The target is a bacterial PemK-like protein.

Target sequence: MTTIQAGEFWVADIPFTSGEGSKKRPILVLWLDGNDLVAAVVTSAKPRTQTDVSLNDWVASGLRVASTVRLSRLDCLEQSLLLAKIGQVSESDAKRLKELWDLYVKPQF

Starting binder: DSAQDRRRFAEASRKFRRAADDYQAAIEAGASRAELERLFYRLSNYFTVVVVRLKNVPGYERDPVIMRAYRIQKDRYERLKNQ

Predicted complex (target, then binder):
């Protein structure tokens, strides 16, 4: 039985948009939508844009390397594609993510 | 690549349209305030996904086809927001 909540980091099996194959990658669950969810991509690459958020508390969140959340890269997933829970975002990192979401991701028009 | 980004924009657009249809139907059915708030939150979230994926399409600002598709969705969102 899988209980998924917003703010959790998971390993997800992400299909290629071509429909052939997939890859496993960490994601941050942003919100749930019935059997679906929307998530942001998590990467070990350093931030490159205003919408990339370097996590301060990645160790406490269960991530194995310093990680960046890419708010410009959103995936719409069925919950069944989430394979294993990594952890959850810290309160401090959640505040930083929400602030950048409001400043740079939400439509300004 | 550009084709992948355009397919992702189209996927987000379909999810937004479904969310907009559901919200509009709930308004017409006289759904409770709590239900309308939940459906609007879902609608606004998918509109944000539409905008994020639009911005990921190289040259989107100069592409009249994709910009027109976006404006149809934006206009619908604005109308529903003001209800």
């Amino acid at each position: 039985m899988t209980t998924i909540q917003a703010g959790e980091f998971w390993v997800a099996d992400i299909p290629f948009t071509s429909g052939e194959g997939s890859k496993k990658r960490p994601i941050l669950v942003l919100w749930l939508d019935g059997n679906d969810l929307v998530a942001a991509v998590v990467t070990s690459a350093k931030p490159r844009t205003q919408t990339d958020v370097s996590l301060n508390d990645w160790v406490a969140s269960g991530l194995r390397v310093a990680s960046t959340v890419r708010l410009s890269r959103l995936d719409c997933l069925e919950q069944s594609l989430l394979l294993a829970k990594i952890g959850q975002v810290s309160e401090s990192d959640a505040k930083r993510l929400k602030e950048l979401w409001d400043l740079y991701v939400k439509p300004q028009f | 690549d550009s084709a992948q980004d355009r397919r992702r924009f189209a996927e987000a657009s379909r999810k937004f349209r479904r969310a907009a249809d559901d919200y509009q139907a709930a308004i017409e059915a006289g759904a409770s305030r709590a239900e309308l708030e939940r459906l609007f939150y879902r609608l606004s979230n998918y509109f944000t996904v539409v905008v994020v994926r639009l911005k990921n399409v190289p040259g989107y600002e100069r592409d009249p086809v994709i910009m027109r598709a976006y404006r149809i969705q934006k206009d619908r969102y604005e109308r529903l927001k003001n209800q």

All structures and binding changes here come from a model's prediction of each variant's interface, not from measurement.

## Mutant 1: Asp5Trp

Asp5, in the binder's first helix, has no consistent contact with the target. Replacing it with tryptophan is predicted to be harmless but no help, so the starting design remains the reference, the best variant so far. The new ring lies against target Arg73. Aromatic rings often pair well with arginine, but this added contact brings no apparent benefit.

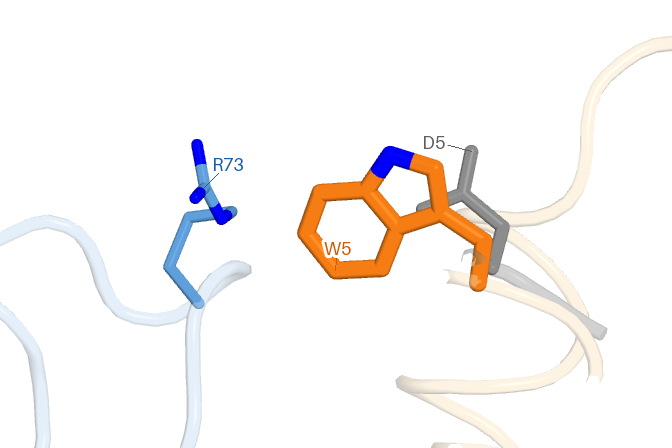
Asp5Trp beside target Arg73, with the old side chain in gray, the new one in orange and the target in blue. Each close-up shows one of several predicted models, with close polar atoms joined by dashes; the discussion ignores those that don't recur across predictions.

## Mutant 2: Arg71Asp

This mutation reverses a charge in binder helix 3, where Arg71 has no regular target partner. Predicted affinity is about the same, and the reference stays. The aspartate finds no partner either. Binder Tyr70 loses its contact with target Phe109, which suggests that this particular contact is dispensable.

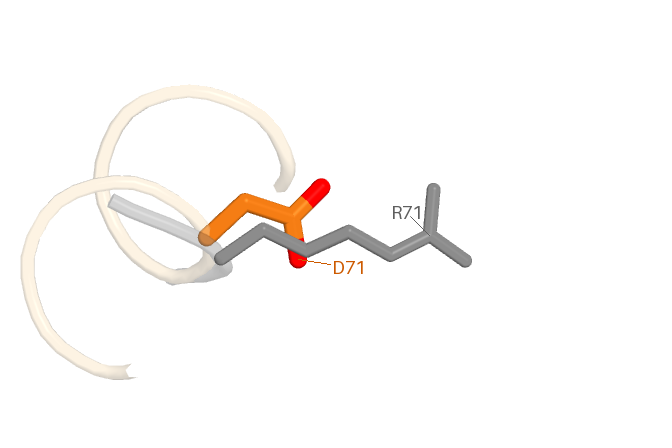
Arg71Asp, with no target residue near enough to draw.

## Mutant 3: Val52Lys

Val52 in binder helix 2 rests against target Ser72 and Leu74. With lysine there, predicted affinity falls sharply, and valine is kept. The model cannot place this mutant reliably, so its contacts are unknown. A likely explanation is that a long, charged side chain fits poorly where a compact, nonpolar one covered a leucine: burying a charge without a partner is costly.

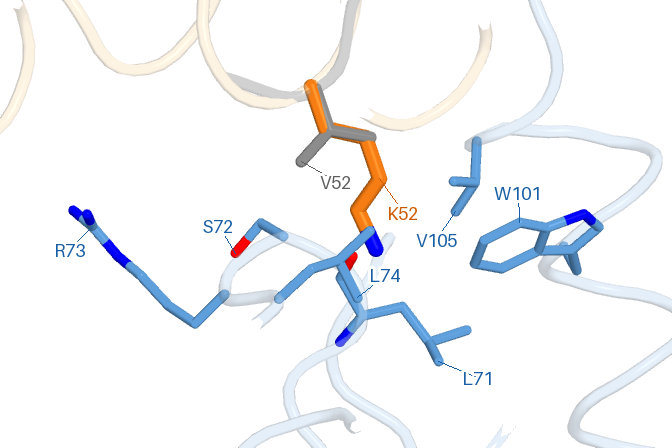
Val52Lys overlaid on the reference pose, with target Leu71, Ser72, Arg73, Leu74, Trp101 and Val105.

## Mutant 4: Tyr46Phe

Tyr46, also in binder helix 2, hydrogen-bonds to target Asp33 and lies against both Asp33 and Val38. Phenylalanine keeps the ring and removes only the hydroxyl. The mutation is predicted to be harmful and is dropped. No dependable binding geometry emerges, but so small a chemical change points to the hydroxyl, probably through its bond to the aspartate.

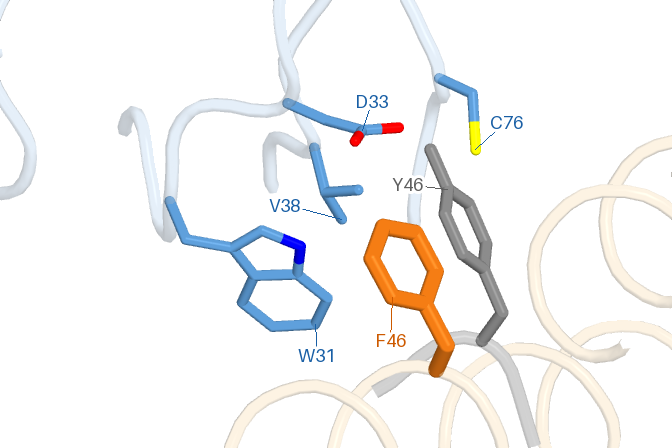
Tyr46Phe among target Trp31, Asp33, Val38 and Cys76.

## Mutant 5: Arg8Lys

In binder helix 1, Arg8 forms a salt bridge with target Asp75. Lysine carries the same charge on a shorter side chain. Predicted affinity rises, and this mutant becomes the reference. Lys8 only grazes target Thr17 and Asp75, so the contacts do not explain the gain. Perhaps the smaller charged group is easier to accommodate here.

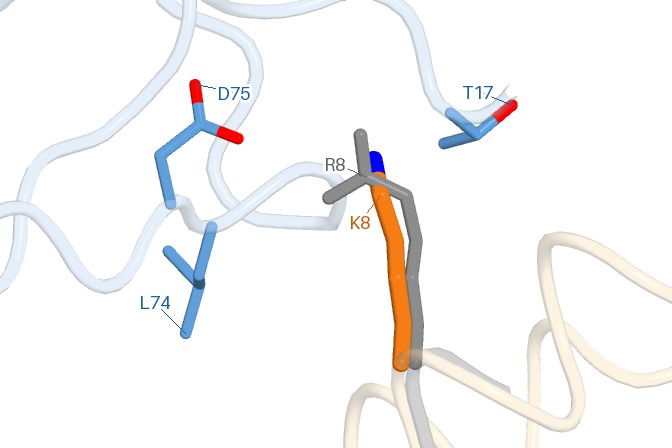
Arg8Lys near target Thr17, Leu74 and Asp75.

## Mutant 6: Tyr46Ile

Binder Tyr46, with its hydrogen bond to target Asp33 and its contact with Val38, now becomes a branched, aliphatic isoleucine. This is predicted to be very harmful, and the reference keeps tyrosine. The modelled complex is too uncertain to read contacts from. Isoleucine lacks both hydroxyl and ring, so a larger loss than with phenylalanine suggests that the ring also matters, though the two references differ at position 8.

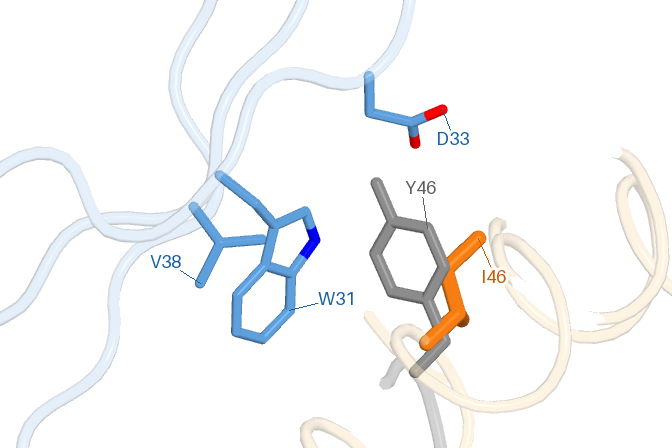
Tyr46Ile with target Trp31, Asp33 and Val38.

## Mutant 7: Asn45Ile

Asn45 in binder helix 2 sets a polar side chain against target Trp31. Changing it to isoleucine is predicted to be helpful, and the mutation joins Arg8Lys in the reference.

Ile45 still meets Trp31, and binder Tyr41, Arg42 and Tyr46 now touch that ring too. In exchange, binder Val49 leaves it, Tyr46 leaves target Val38, and binder Lys15 loses its salt bridge to target Asp36. A nonpolar side chain probably suits the broad tryptophan surface better than an amide does, letting the helix settle around it.

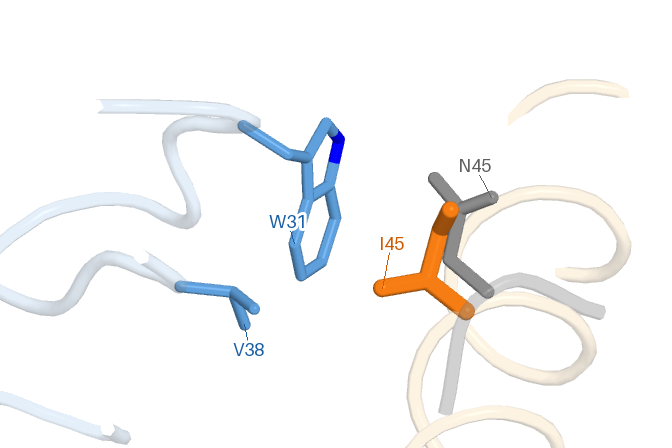
Asn45Ile beside target Trp31 and Val38.

## Mutant 8: Glu11Val

Glu11 in binder helix 1 makes only glancing contact with target Cys76. With valine in its place, predicted affinity rises, so the mutation is carried forward.

Val11 touches Cys76 just as lightly, and the differences appear elsewhere. Binder Lys8 settles against target Asp75, binder Lys15 regains its salt bridge to target Asp36, and binder Tyr46 reaches Cys76. Binder Arg7 gives up a hydrogen bond to target Thr17, and binder Tyr41 leaves target Trp31. Removing a negative charge from a helix facing target aspartates may be what helps.

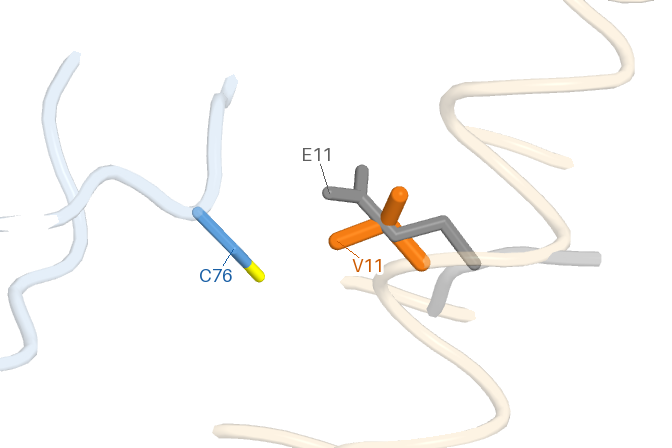
Glu11Val next to target Cys76.

## Mutant 9: Arg7Thr

Arg7 in binder helix 1 has no lasting target contact in the current reference. Shortening it to threonine leaves predicted affinity essentially unchanged, and arginine stays. Thr7 leans on target Thr17, a small contact that seems to add little.

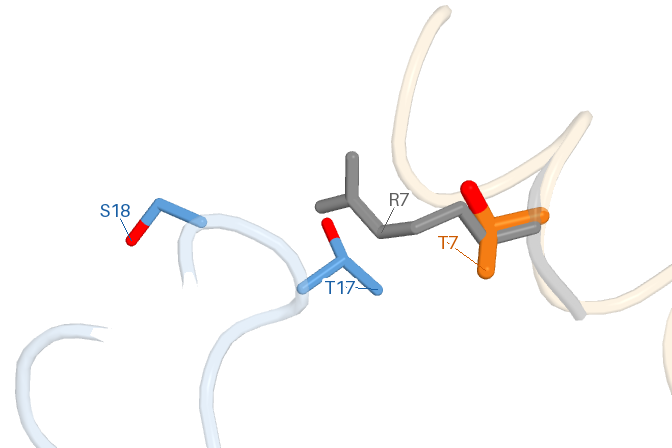
Arg7Thr near target Thr17 and Ser18.

## Mutant 10: Val49Ile

Val49 in binder helix 2 sits against target Val38 and Leu74. Isoleucine keeps its branched, nonpolar character and adds one carbon. Predicted affinity falls steeply, and the mutation is discarded. The model gives no trustworthy arrangement for the complex. Valine may already fill the available space, so that even a conservative enlargement pushes the helix off the target.

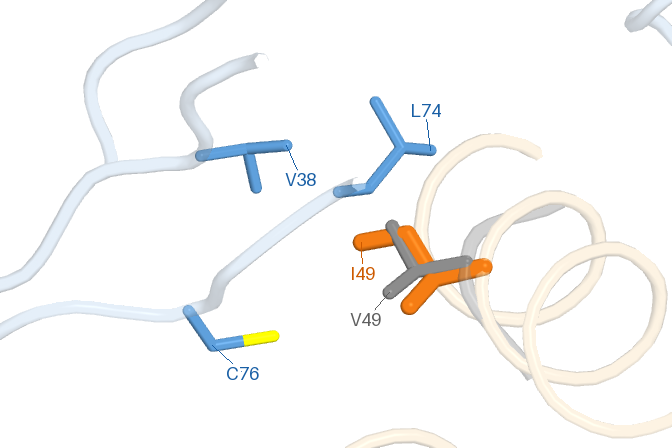
Val49Ile among target Val38, Leu74 and Cys76.

## Mutant 11: Arg53Thr

Arg53 in binder helix 2 hydrogen-bonds to the backbone of target Leu74 and forms a salt bridge with Asp75, while lying close to the target's positively charged Arg73. Substituting threonine is predicted to be helpful, and this mutant takes over as the reference.

Thr53 only brushes Leu74. Binder Arg7 now makes a salt bridge to Asp75, binder Lys8 loses its own, and binder Ala3 meets target Thr17. Relief of the repulsion with Arg73 plausibly outweighs the lost bonds, especially as Asp75 still has a partner.

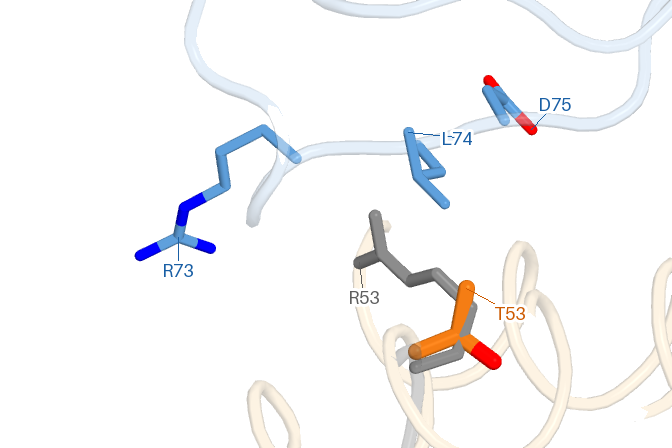
Arg53Thr beside target Arg73, Leu74 and Asp75.

## Mutant 12: Ala3Thr

Ala3, near the start of binder helix 1, touches target Thr17. Threonine adds bulk and a hydroxyl. The change is predicted to be neutral and is not adopted. Thr3 keeps the same contact, suggesting that this spot has room for a larger side chain but little use for it.

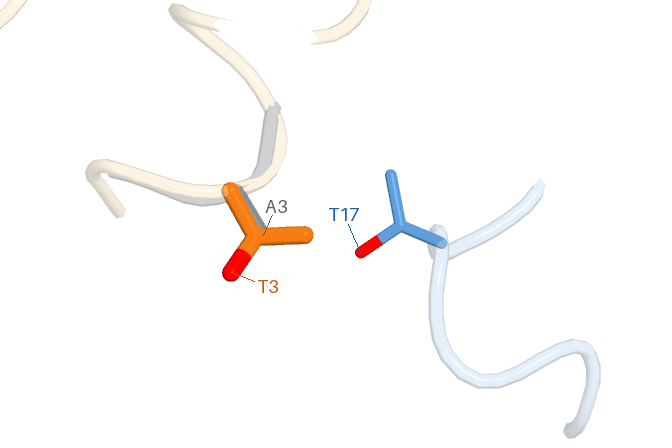
Ala3Thr next to target Thr17.

## Mutant 13: Arg18Glu

Arg18 in binder helix 1 forms salt bridges with target Asp33 and Asp36, and glutamate reverses its charge. Predicted affinity holds about level, leaving the reference as it is. Glu18 has no stable target contact, while binder Tyr46 picks up target Val38 and binder Val49 picks up target Cys76. That packing may compensate, or the salt bridges may be worth little, as is common for ion pairs exposed to water.

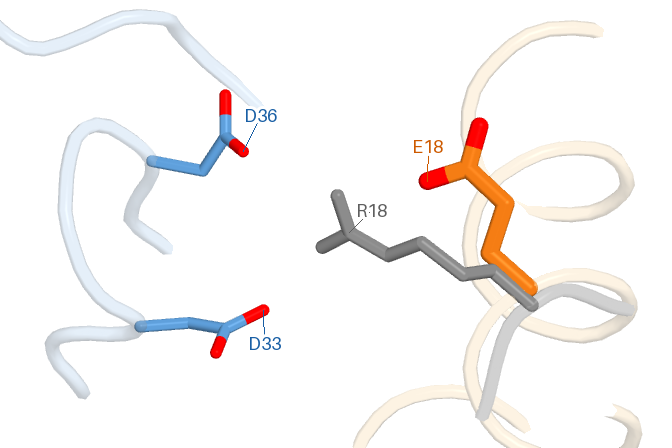
Arg18Glu with target Asp33 and Asp36.

## Mutant 14: Tyr46Ile in a new background

The reference has acquired Asn45Ile, Glu11Val and Arg53Thr since this mutation last appeared. Binder Tyr46 now contacts target Trp31, Asp33 and Cys76 and still hydrogen-bonds to Asp33. Isoleucine is predicted to be harmful, though less severely than before, and tyrosine stays.

Ile46 retains only the Trp31 contact. The improved interface around it may cushion the loss, but all the substitutions here are consistent with a need for tyrosine's reach and hydroxyl.

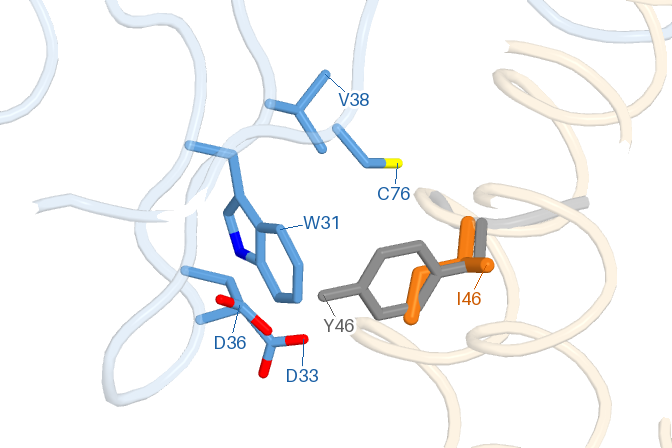
Tyr46Ile among target Trp31, Asp33, Asp36, Val38 and Cys76.

## Mutant 15: Glu37Gln

Glu37 lies in binder helix 2 without a regular target partner. Glutamine removes its charge while keeping a similar shape. This is predicted to be harmless, with no gain to carry forward. Gln37 does not engage the target either, so the charge is probably too distant to matter.

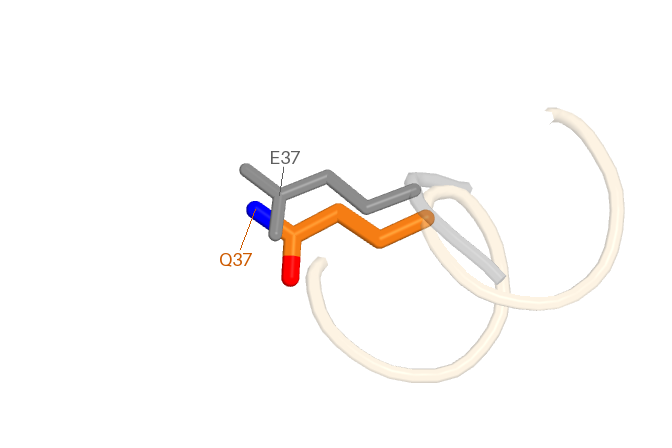
Glu37Gln, with no target residue within drawing range.

## Mutant 16: Asp1Ser

Asp1, in the loop at the binder's N-terminus, just skims target Thr17. With serine there, predicted affinity hardly moves, and the reference is unchanged. Ser1 makes no persistent contact. Chain ends are often mobile, so the original touch likely contributes little.

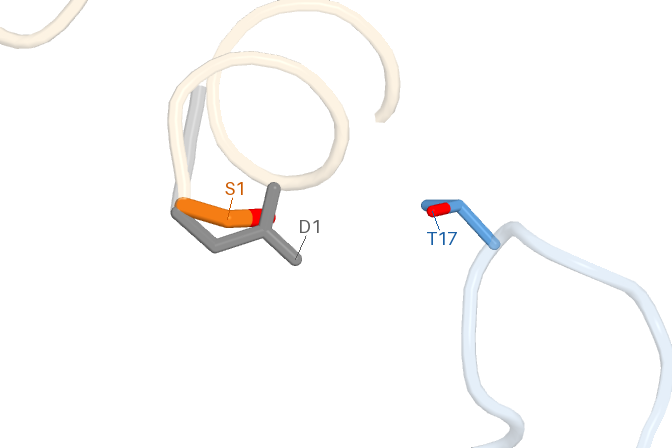
Asp1Ser near target Thr17.

## Mutant 17: Lys74Met

Lys74 in binder helix 3 lies against target Phe109. Methionine is similarly long but uncharged. The swap is predicted to make no real difference, and lysine is retained. Met74 does not hold the contact despite being more hydrophobic. As with binder Tyr70 earlier, an individual contact between helix 3 and Phe109 appears expendable.

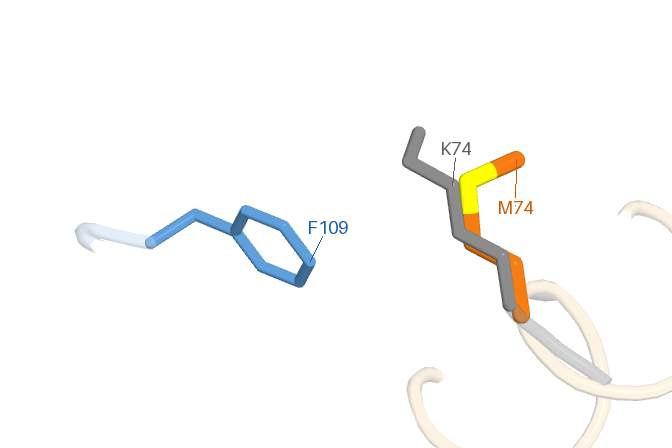
Lys74Met beside target Phe109.

## What the predictions favor

The best design is mutant 11, which carries Arg8Lys, Glu11Val, Asn45Ile and Arg53Thr. Its predicted binding is far better than that of the starting design.

Final binder: DSAQDRRKFAVASRKFRRAADDYQAAIEAGASRAELERLFYRLSIYFTVVVVTLKNVPGYERDPVIMRAYRIQKDRYERLKNQ

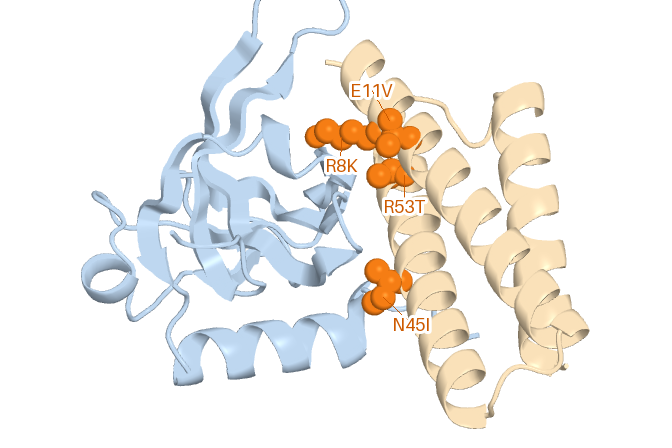
The final complex, with the target in pale blue, the binder in pale orange and the side chains that differ from the start as orange spheres.

Binder helix 2 appears to carry the interface. The predictions favor a nonpolar residue such as isoleucine at position 45, against target Trp31, and tyrosine at 46, where it can pack and also hydrogen-bond to target Asp33. They favor compact valines at 49, against target Val38 and Leu74, and at 52, against target Ser72 and Leu74. At 53, near target Arg73, small, neutral threonine does better than arginine.

Other helix 2 contacts are modelled but untested by mutation. Binder Arg42 forms a salt bridge with target Asp33, binder Phe47 and Thr48 together cover target Trp101, Val105, Pro107 and Phe109, and binder Asn56 hydrogen-bonds to the backbone of target Ser72.

Helix 1 faces the target's acidic Asp33, Asp36 and Asp75. Here the predictions prefer lysine to arginine at position 8 and valine to glutamate at 11. Not every salt bridge is needed, since binder Arg18 tolerates charge reversal. The mutations tried at positions 1, 3, 5, 7 and 37 and in helix 3 make little predicted difference.

The changes to avoid are replacing binder Tyr46 with a residue that lacks its hydroxyl or ring, enlarging Val49, and putting a long, charged side chain at 52. Overall, the predictions favor a closely fitted, largely nonpolar center on helix 2, with the tyrosine's hydrogen bond intact and no positive charge crowding target Arg73.